# Side-chain changes in an antibody Fv against a Brevundimonas helix-turn-helix regulator

The target, a helix-turn-helix transcriptional regulator from Brevundimonas (residues unprefixed): MTLAQHRAALGLSLEQCAVALGLSPSSKGWLSEIENGKRDASLRLALRIERWSGGAVSAASVCAELRAANDTPSRSEAA

The starting Fv (heavy chain H: and light chain L:, each numbered sequentially): VH: QVQLLESGAVLARPGTSVKISCKASGFDVLNYFMHWVKQRPGQGLEWIGGNYAIVGKTMYDPKFQGRVTITADTSTSTVFMELSSLRSEDTAVYYCARQSSWFLLYWGQGTLVTVSS VL: DIQMTQSPSSLSASVGDRVTITCKASQDIYNFLSWYQQKPEKAPKSLIYYADNLKDGVPSRFSGSGSGTDYTLTISSLQPEDFATYYCLQQWGGRGTFGGGTKVEIK

Here is the predicted structure of the unmutated complex.
């Protein structure tokens, strides 16, 4: 599920969604860019989004660093 | 441990109002969508409305709009539902519920409201 | 305003039967549908969320499926403790609508 879908399901504006995530309402522009894929969420915000959504929005869906970490095979699997 | 404790049963006359409460323990109602659900005797569940206190959002089913008021007191972690202009069809059990992700995971025990003429 | 049509309204089945209950939404609800079990004199218990996710502790004989407007709860092998009324709930757009319910009676 995308962040935009989760927000729409709850019927939240971008400002309300920012507030629900512990951000100021003025962060709506940043949040819009994250929803549209124009900006990555910080690691901390990505984990907060995942926790807030109960796992429905994965942190990797909004943060490239976490996508890269999830794609790296373990050493035990490579051996 | 999450618990929702609703106020006691109410006997009311038609045309009056009732206000019932749902006290949360184990979490802060500020941070969750809290819902109210009606069930008439022998009938199905009806969604009344919900409140998401941190963002200041309250939603109502159009069927109840104008007669129901849902509020929250975050200092006591309590949600309220007030229903005005009571009618016989308002005789029902009223449940509060906390949303977790995309479903109503925790439910109160229900409050019986009886409207008798 | 989203309407939910749940069918059947009641059914009788034997232990071991496969039971199927359907909910149909008046518009796409994008899998924001959950299923509940309610026994007499008790609050509902959640079974399934986001159309097909089984809640922890719910027996694996329960499953959910569907997308768009059409959703199904299946009990693969009915047990005596499954005698109850079942409800779907849609929660798209911050609003909710329950289906009319399905009473399952054990023969």
């Amino acid at each position: 599920m995308t962040l935009a879908q989760h927000r729409a399901a709850l019927g939240l504006s971008l400002e309300q969604c920012a507030v629900a995530l512990g951000l100021s309402p003025s962060s709506k522009g940043w949040l819009s860019e994250i929803e549209n894929g124009k900006r990555d969420a910080s690691l901390r915000l990505a984990l907060r989004i995942e926790r807030w959504s109960g796992g429905a929005v994965s942190a990797a869906s909004v943060c490239a660093e976490l996508r890269a970490a999830n794609d790296t095979p373990s050493r035990s699997e490579a051996a | 441990q999450v618990q929702l404790l609703e106020s006691g049963a109410v006997l009311a006359r038609p045309g009056t109002s009732v206000k019932i409460s749902c006290k949360a323990s184990g979490f802060d109602v500020l941070n969750y969508f809290m819902h109210w659900v009606k069930q008439r005797p022998g009938q199905g569940l009806e969604w009344i409305g919900g409140n998401y206190a941190i963002v200041g959002k309250t939603m109502y089913d159009p069927k109840f709009q104008g007669r129901v008021t849902i509020t929250a007191d975050t200092s006591t972690s309590t949600v309220f539902m007030e229903l005005s202009s009571l009618r016989s069809e308002d005789t029902a059990v009223y449940y509060c519920a906390r949303q977790s992700s995309w479903f109503l995971l925790y439910w109160g025990q229900g409050t019986l409201v009886t409207v008798s003429s | 305003d989203i309407q939910m049509t749940q069918s059947p309204s009641s059914l009788s089945a034997s232990v071991g039967d496969r039971v199927t209950i359907t909910c149909k939404a008046s518009q796409d609800i994008y899998n924001f549908l959950s299923w509940y079990q309610q026994k007499p004199e008790k609050a509902p218990k959640s079974l399934i969320y986001y159309a097909d996710n089984l809640k922890d502790g719910v027996p694996s004989r329960f499953s959910g499926s569907g997308s768009g407007t059409d959703y199904t709860l299946t009990i693969s092998s009915l047990q005596p403790e499954d005698f109850a009324t079942y409800y779907c709930l849609q929660q798209w757009g911050g609003r909710g609508t329950f289906g009319g319910g399905t009473k399952v009676e054990i023969k």

All structures and changes in binding were computed, and none was measured.

Variant 1. With H:I54M + L:Y50I + L:W92I, the predicted hold on the target loosened relative to the starting design, which remained the reference. In CDR-H2, H:M54 lay against A20, where isoleucine had only grazed V19 and A20, and in CDR-L2, L:I50 kept the contact with M1. In CDR-L3, however, L:W92 had covered A8 and A9, and isoleucine made no lasting contact. Small helical alanines leave a flat surface suited to an indole ring, so losing that cover was a plausible cost, though it was not tested alone.

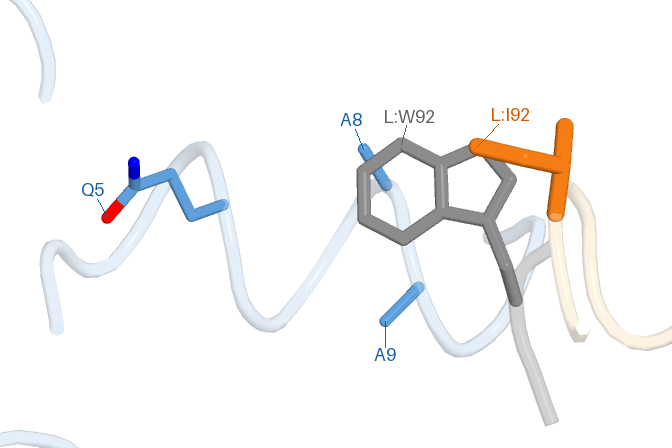
L:W92I beside Q5, A8 and A9, with the old side chain in gray, the new one in orange and target residues in blue. Each close-up shows one of several predicted models, with close polar atoms joined by dashes; the text counts only contacts that most of the models share.

Variant 2. Introducing H:V55D gave a large decline in predicted binding. The CDR-H2 valine had rested on Q16, V19 and A20 of a target helix, whereas the aspartate variant could not be placed reliably. Shielding a carboxylate from water against this largely nonpolar patch was probably too costly.

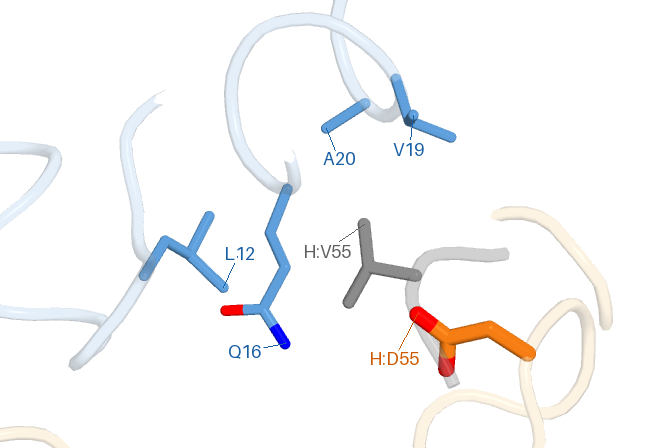
H:V55D, laid onto the reference pose, near L12, Q16, V19 and A20.

Variant 3. The binder carrying H:I54L + H:V55P + H:K57L was predicted to bind more strongly and became the reference. H:L54 settled onto V19 and A20, which isoleucine had only brushed. H:P55 kept Q16 and reached L12 in place of V19. At H:57, lysine had touched G11 and hydrogen-bonded to its backbone, while leucine leaned on L12. CDR-H2 thus appeared to trade a polar contact for closer hydrophobic cover, although the gain belonged to the three changes together.

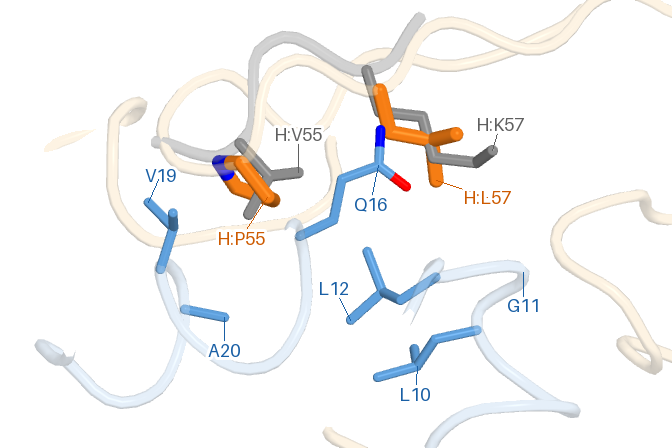
H:V55P and H:K57L with the target stretch L10 to L12 and the helical Q16, V19 and A20.

Variant 4. With H:L57N, the modelled grip slackened sharply. The leucine had lain against L12, and without it no dependable pose emerged. Asparagine is close to leucine in size but polar, so it probably could neither cover L12 well nor reproduce the long reach of the original lysine to G11.

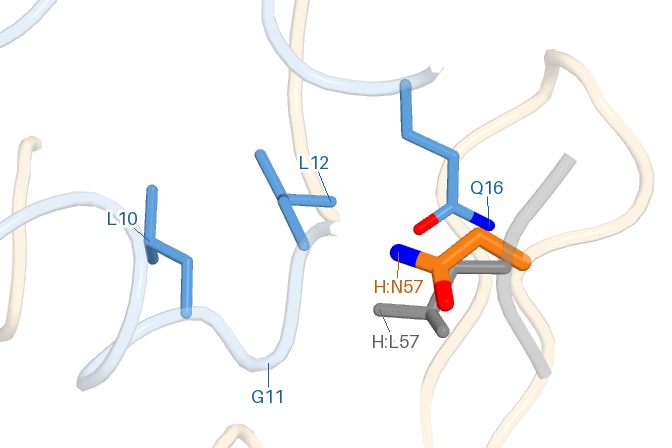
H:L57N near L10, G11, L12 and Q16.

Variant 5. Introducing L:Y49K improved predicted binding, and the change was carried into the reference. This framework position just before CDR-L2 made no persistent contact with the target as either tyrosine or lysine, so the contacts did not explain the gain.

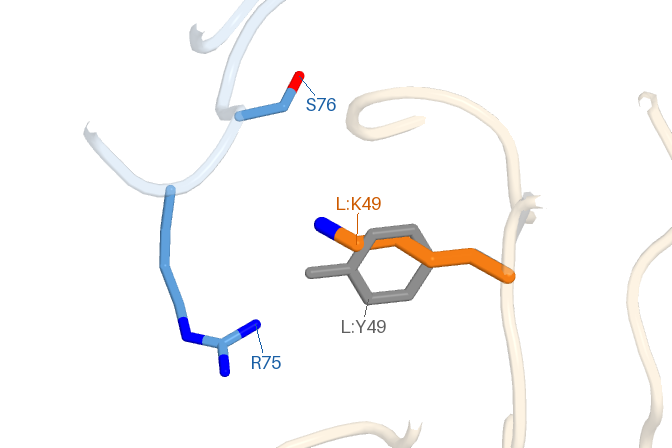
L:Y49K with target residues R75 and S76.

Variant 6. Evaluation of H:Y32H + H:P55V + H:L57K predicted weaker binding than the reference. H:32, in CDR-H1, stayed clear of the target. The other two changes restored starting residues and their contacts: valine met Q16, V19 and A20, and lysine regained its hydrogen bond to G11. In exchange, both positions left L12, and H:L54 lost V19. The recovered bond apparently did not repay the lost nonpolar contact, though a contribution from the histidine could not be excluded.

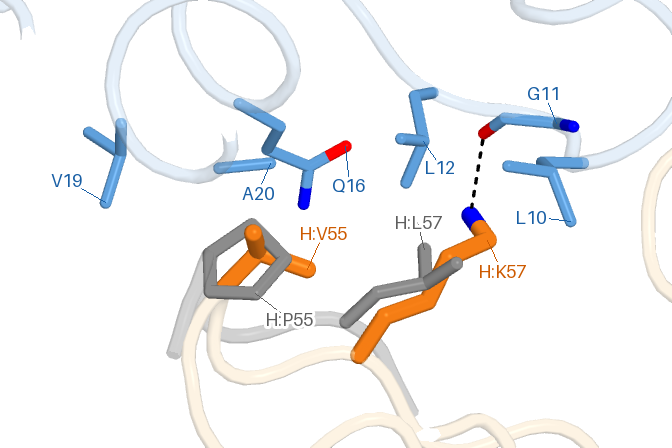
H:P55V and H:L57K beside L10, G11, L12, Q16, V19 and A20.

Variant 7. With H:L54S + H:S101T + L:F32Y, the computed hold loosened greatly. Serine only skimmed V19 and A20, which leucine had covered. In CDR-H3, H:T101 touched S53 and hydrogen-bonded to its backbone, where serine had made no regular contact, and H:W102 moved from H6, A9 and L10 of the target toward A56. In CDR-L1, tyrosine kept the contacts of phenylalanine with M1 and A9. Uncovering the hydrophobic patch at H:54 was one likely cost, but the changes were not separated.

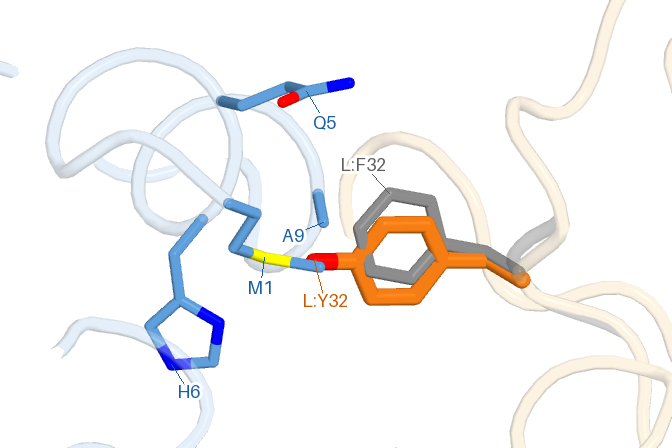
L:F32Y with target residues M1, Q5, H6 and A9.

Variant 8. Introducing H:G56A + H:S101T + L:Y50R brought a steep fall in predicted binding, and the complex had no trustworthy arrangement. In the reference, H:G56 had just reached Q16, H:S101 had no stable contact, and L:Y50 had lain on M1. A methyl group may have strained the CDR-H2 turn, or arginine may have suited methionine less than an aromatic ring did. H:S101T had now appeared in two poor variants, but never alone.

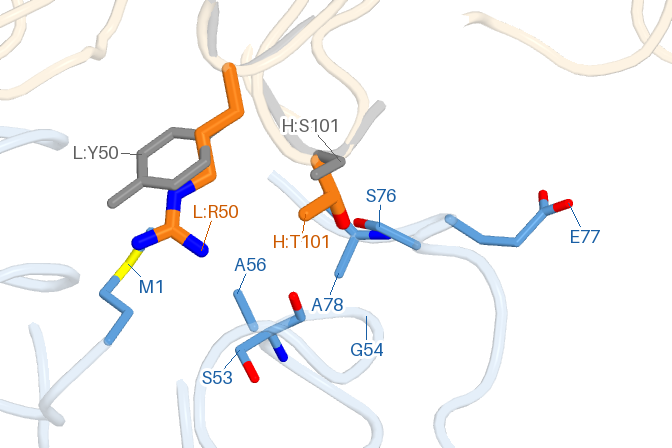
H:S101T and L:Y50R, laid onto the reference pose, with M1, S53, G54, A56 and S76 to A78.

Variant 9. The L:G94L binder was predicted to bind far more weakly than the reference. This CDR-L3 glycine had formed a main-chain hydrogen bond with the backbone of A9, and the leucine variant found no convincing pose. Glycine allows close backbone approach and unusual torsion angles, either of which a side chain could have prevented.

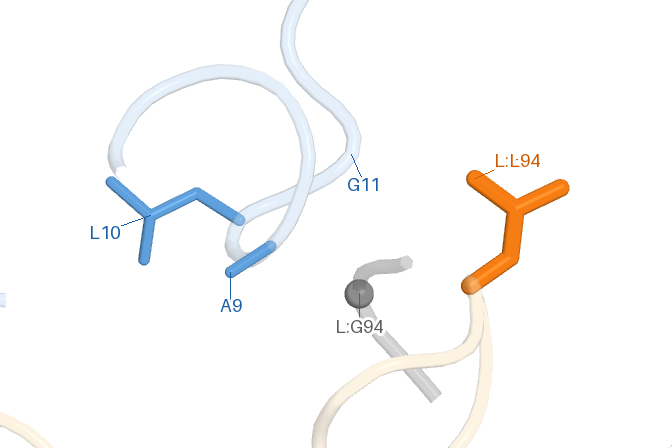
L:G94L, laid onto the reference pose, next to A9, L10 and G11.

Variant 10. With H:Y32W + H:L57F + H:S100N, the predicted hold became much looser. H:W32 met G54 and H:N100 brushed it, both from positions previously out of contact, while H:F57 stayed on L12. The pose shifted: H:N31 hydrogen-bonded to R48, and H:F33 and H:Y52 reached L10. Meanwhile H:Y52 lost its hydrogen bond to W52, and both it and H:P55 left L12. The larger side chains seemed to have gained new contacts by displacing more valuable ones.

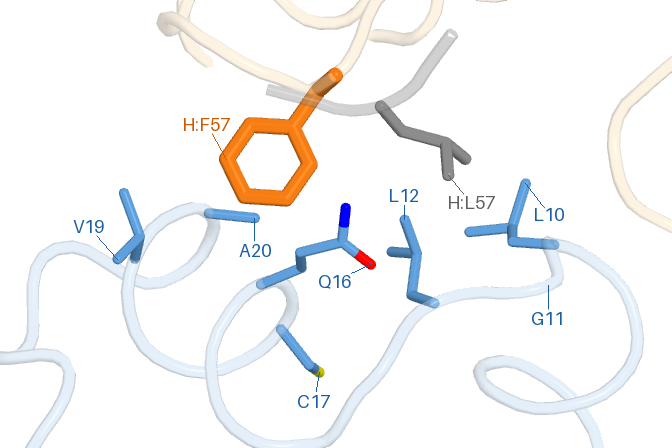
H:L57F among L10, G11, L12, Q16, C17, V19 and A20.

Variant 11. Introducing H:L57R caused a large drop in computed binding. The leucine contact with L12 gave way to an uncertain placement of the whole binder. Since lysine had been accommodated here, albeit beside H:V55, positive charge alone was an incomplete explanation. The broad guanidinium group may have fitted poorly beside G11 and L12.

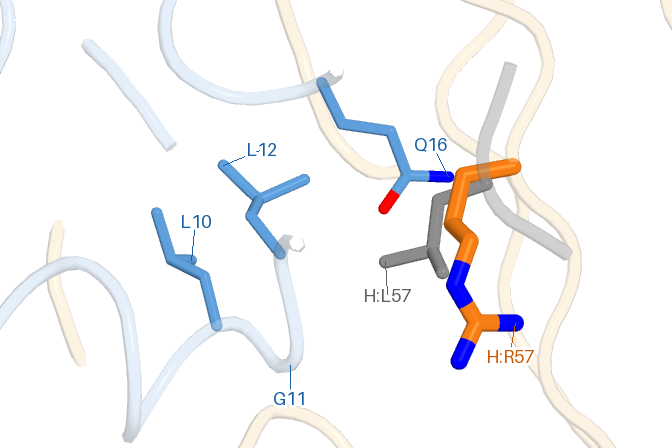
H:L57R, laid onto the reference pose, near L10, G11, L12 and Q16.

Variant 12. Evaluation of L:G94Y predicted much weaker binding than the reference. As with leucine, no reliable pose remained to show the backbone bond to A9. That an aliphatic and an aromatic residue fared alike suggested a limit of space or backbone geometry, although small side chains went untested.

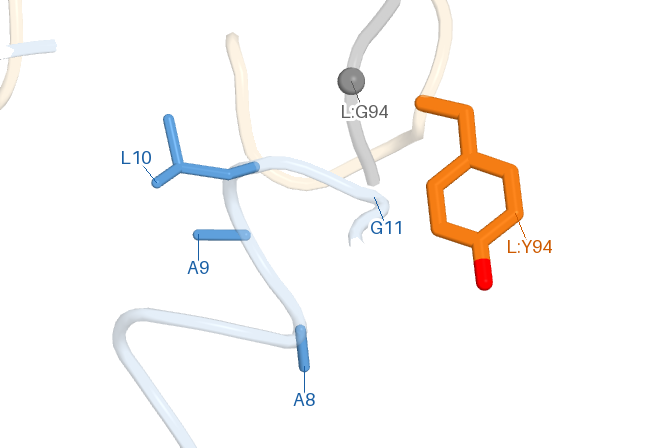
L:G94Y, laid onto the reference pose, beside A8, A9, L10 and G11.

Variant 13. With H:P55V alone, the modelled hold weakened greatly. Proline had touched L12, Q16 and A20, whereas valine touched Q16, V19 and A20. Both neighbors suffered, with H:L54 losing V19 and H:L57 losing L12. The proline ring therefore probably shaped the loop so that both leucines could engage. The penalty was milder in variant 6, perhaps because lysine at H:57 had its own attachment to G11.

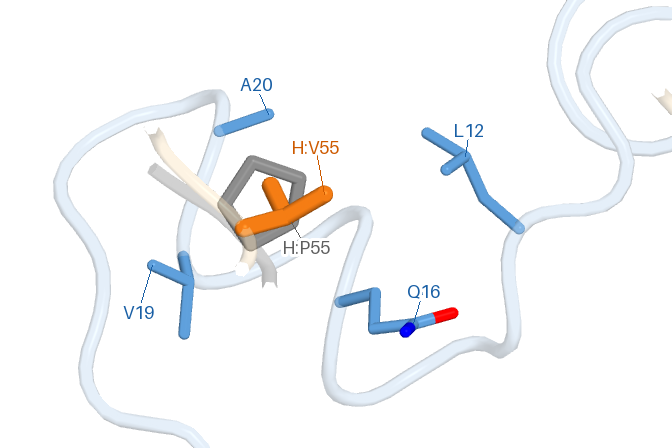
H:P55V with L12, Q16, V19 and A20.

Variant 14. Introducing H:L54Y + H:S100G + L:G93A produced a pronounced decline in predicted binding. The binder adopted a different pose, in which H:Y54 had left V19 and A20, and H:100, previously out of contact, grazed L10 and G11. In CDR-L3, L:A93 lacked the backbone hydrogen bond of glycine to A9 and lay loosely near M1 and A56. Contacts in both chains had been disturbed at once, so no single cause could be assigned.

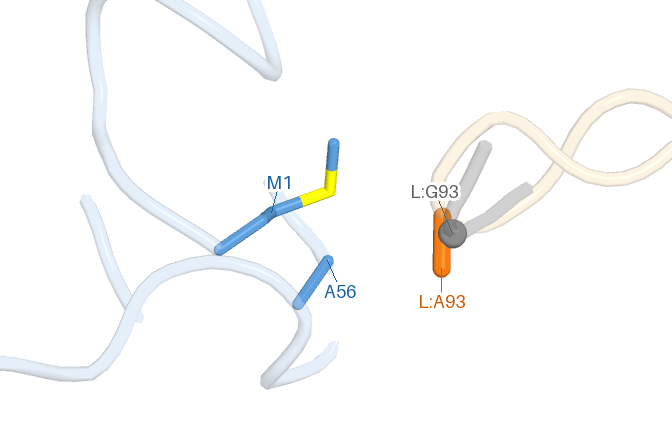
L:G93A with M1 and A56, the reference binder being laid onto the new pose.

Variant 15. The binder bearing H:L104S was predicted to bind more strongly and became the reference. Neither residue at this CDR-H3 position made sustained contact with the target, but the surroundings rearranged. H:F33 gained L10, H:S101 gained G54, and H:W102 moved from H6, A9 and L10 of the target to A56. The smaller side chain may have let the loop reseat. The tryptophan had moved similarly in variant 7, so that movement alone did not account for the gain.

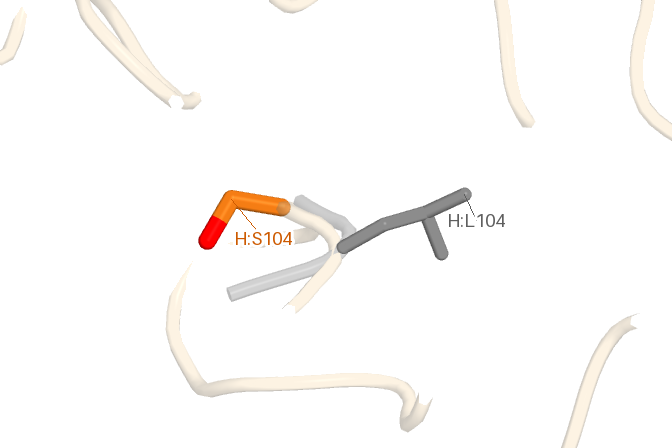
H:L104S, with the previous reference laid onto the new pose and no target residue near enough to be drawn.

Variant 15 was the best design overall, with a confidently modelled interface and predicted binding far stronger than at the start. It carried H:I54L + H:V55P + H:K57L + H:L104S + L:Y49K.

Its sequence: VH: QVQLLESGAVLARPGTSVKISCKASGFDVLNYFMHWVKQRPGQGLEWIGGNYALPGLTMYDPKFQGRVTITADTSTSTVFMELSSLRSEDTAVYYCARQSSWFSLYWGQGTLVTVSS VL: DIQMTQSPSSLSASVGDRVTITCKASQDIYNFLSWYQQKPEKAPKSLIKYADNLKDGVPSRFSGSGSGTDYTLTISSLQPEDFATYYCLQQWGGRGTFGGGTKVEIK

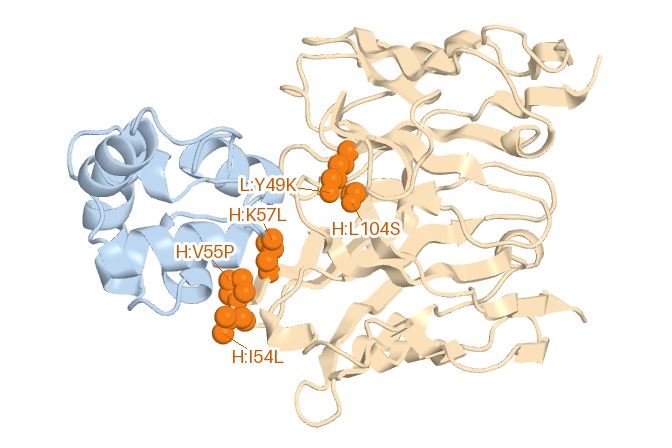
The final complex, with the target in pale blue, the binder in pale orange and side chains that differ from the start as orange spheres.

The predictions favored nonpolar cover of two neighboring target surfaces. Over L12, Q16, V19 and A20, they preferred leucine at H:54, proline at H:55 and leucine at H:57, alongside H:Y52, which touched L12 and hydrogen-bonded to W52. Around the first helix, the best design used aromatic rings: H:F103 on the target's M1, H6, A9 and L10, H:W102 on M1 and A56, H:F33 on L10, L:F32 on M1, Q5 and A9, L:Y50 on M1, and L:W92 on A8 and A9. Most of these rings were not tested individually. Glycines at L:93 and L:94 supplied backbone hydrogen bonds around A9, and serine at H:104 and lysine at L:49 were favored without steady contacts of their own.

The predictions argued against aspartate at H:55, valine there between the two leucines, asparagine or arginine at H:57, and bulky residues at L:94. They also disfavored combinations that gained new contacts while loosening the CDR-H2 cover of L12, V19 and A20.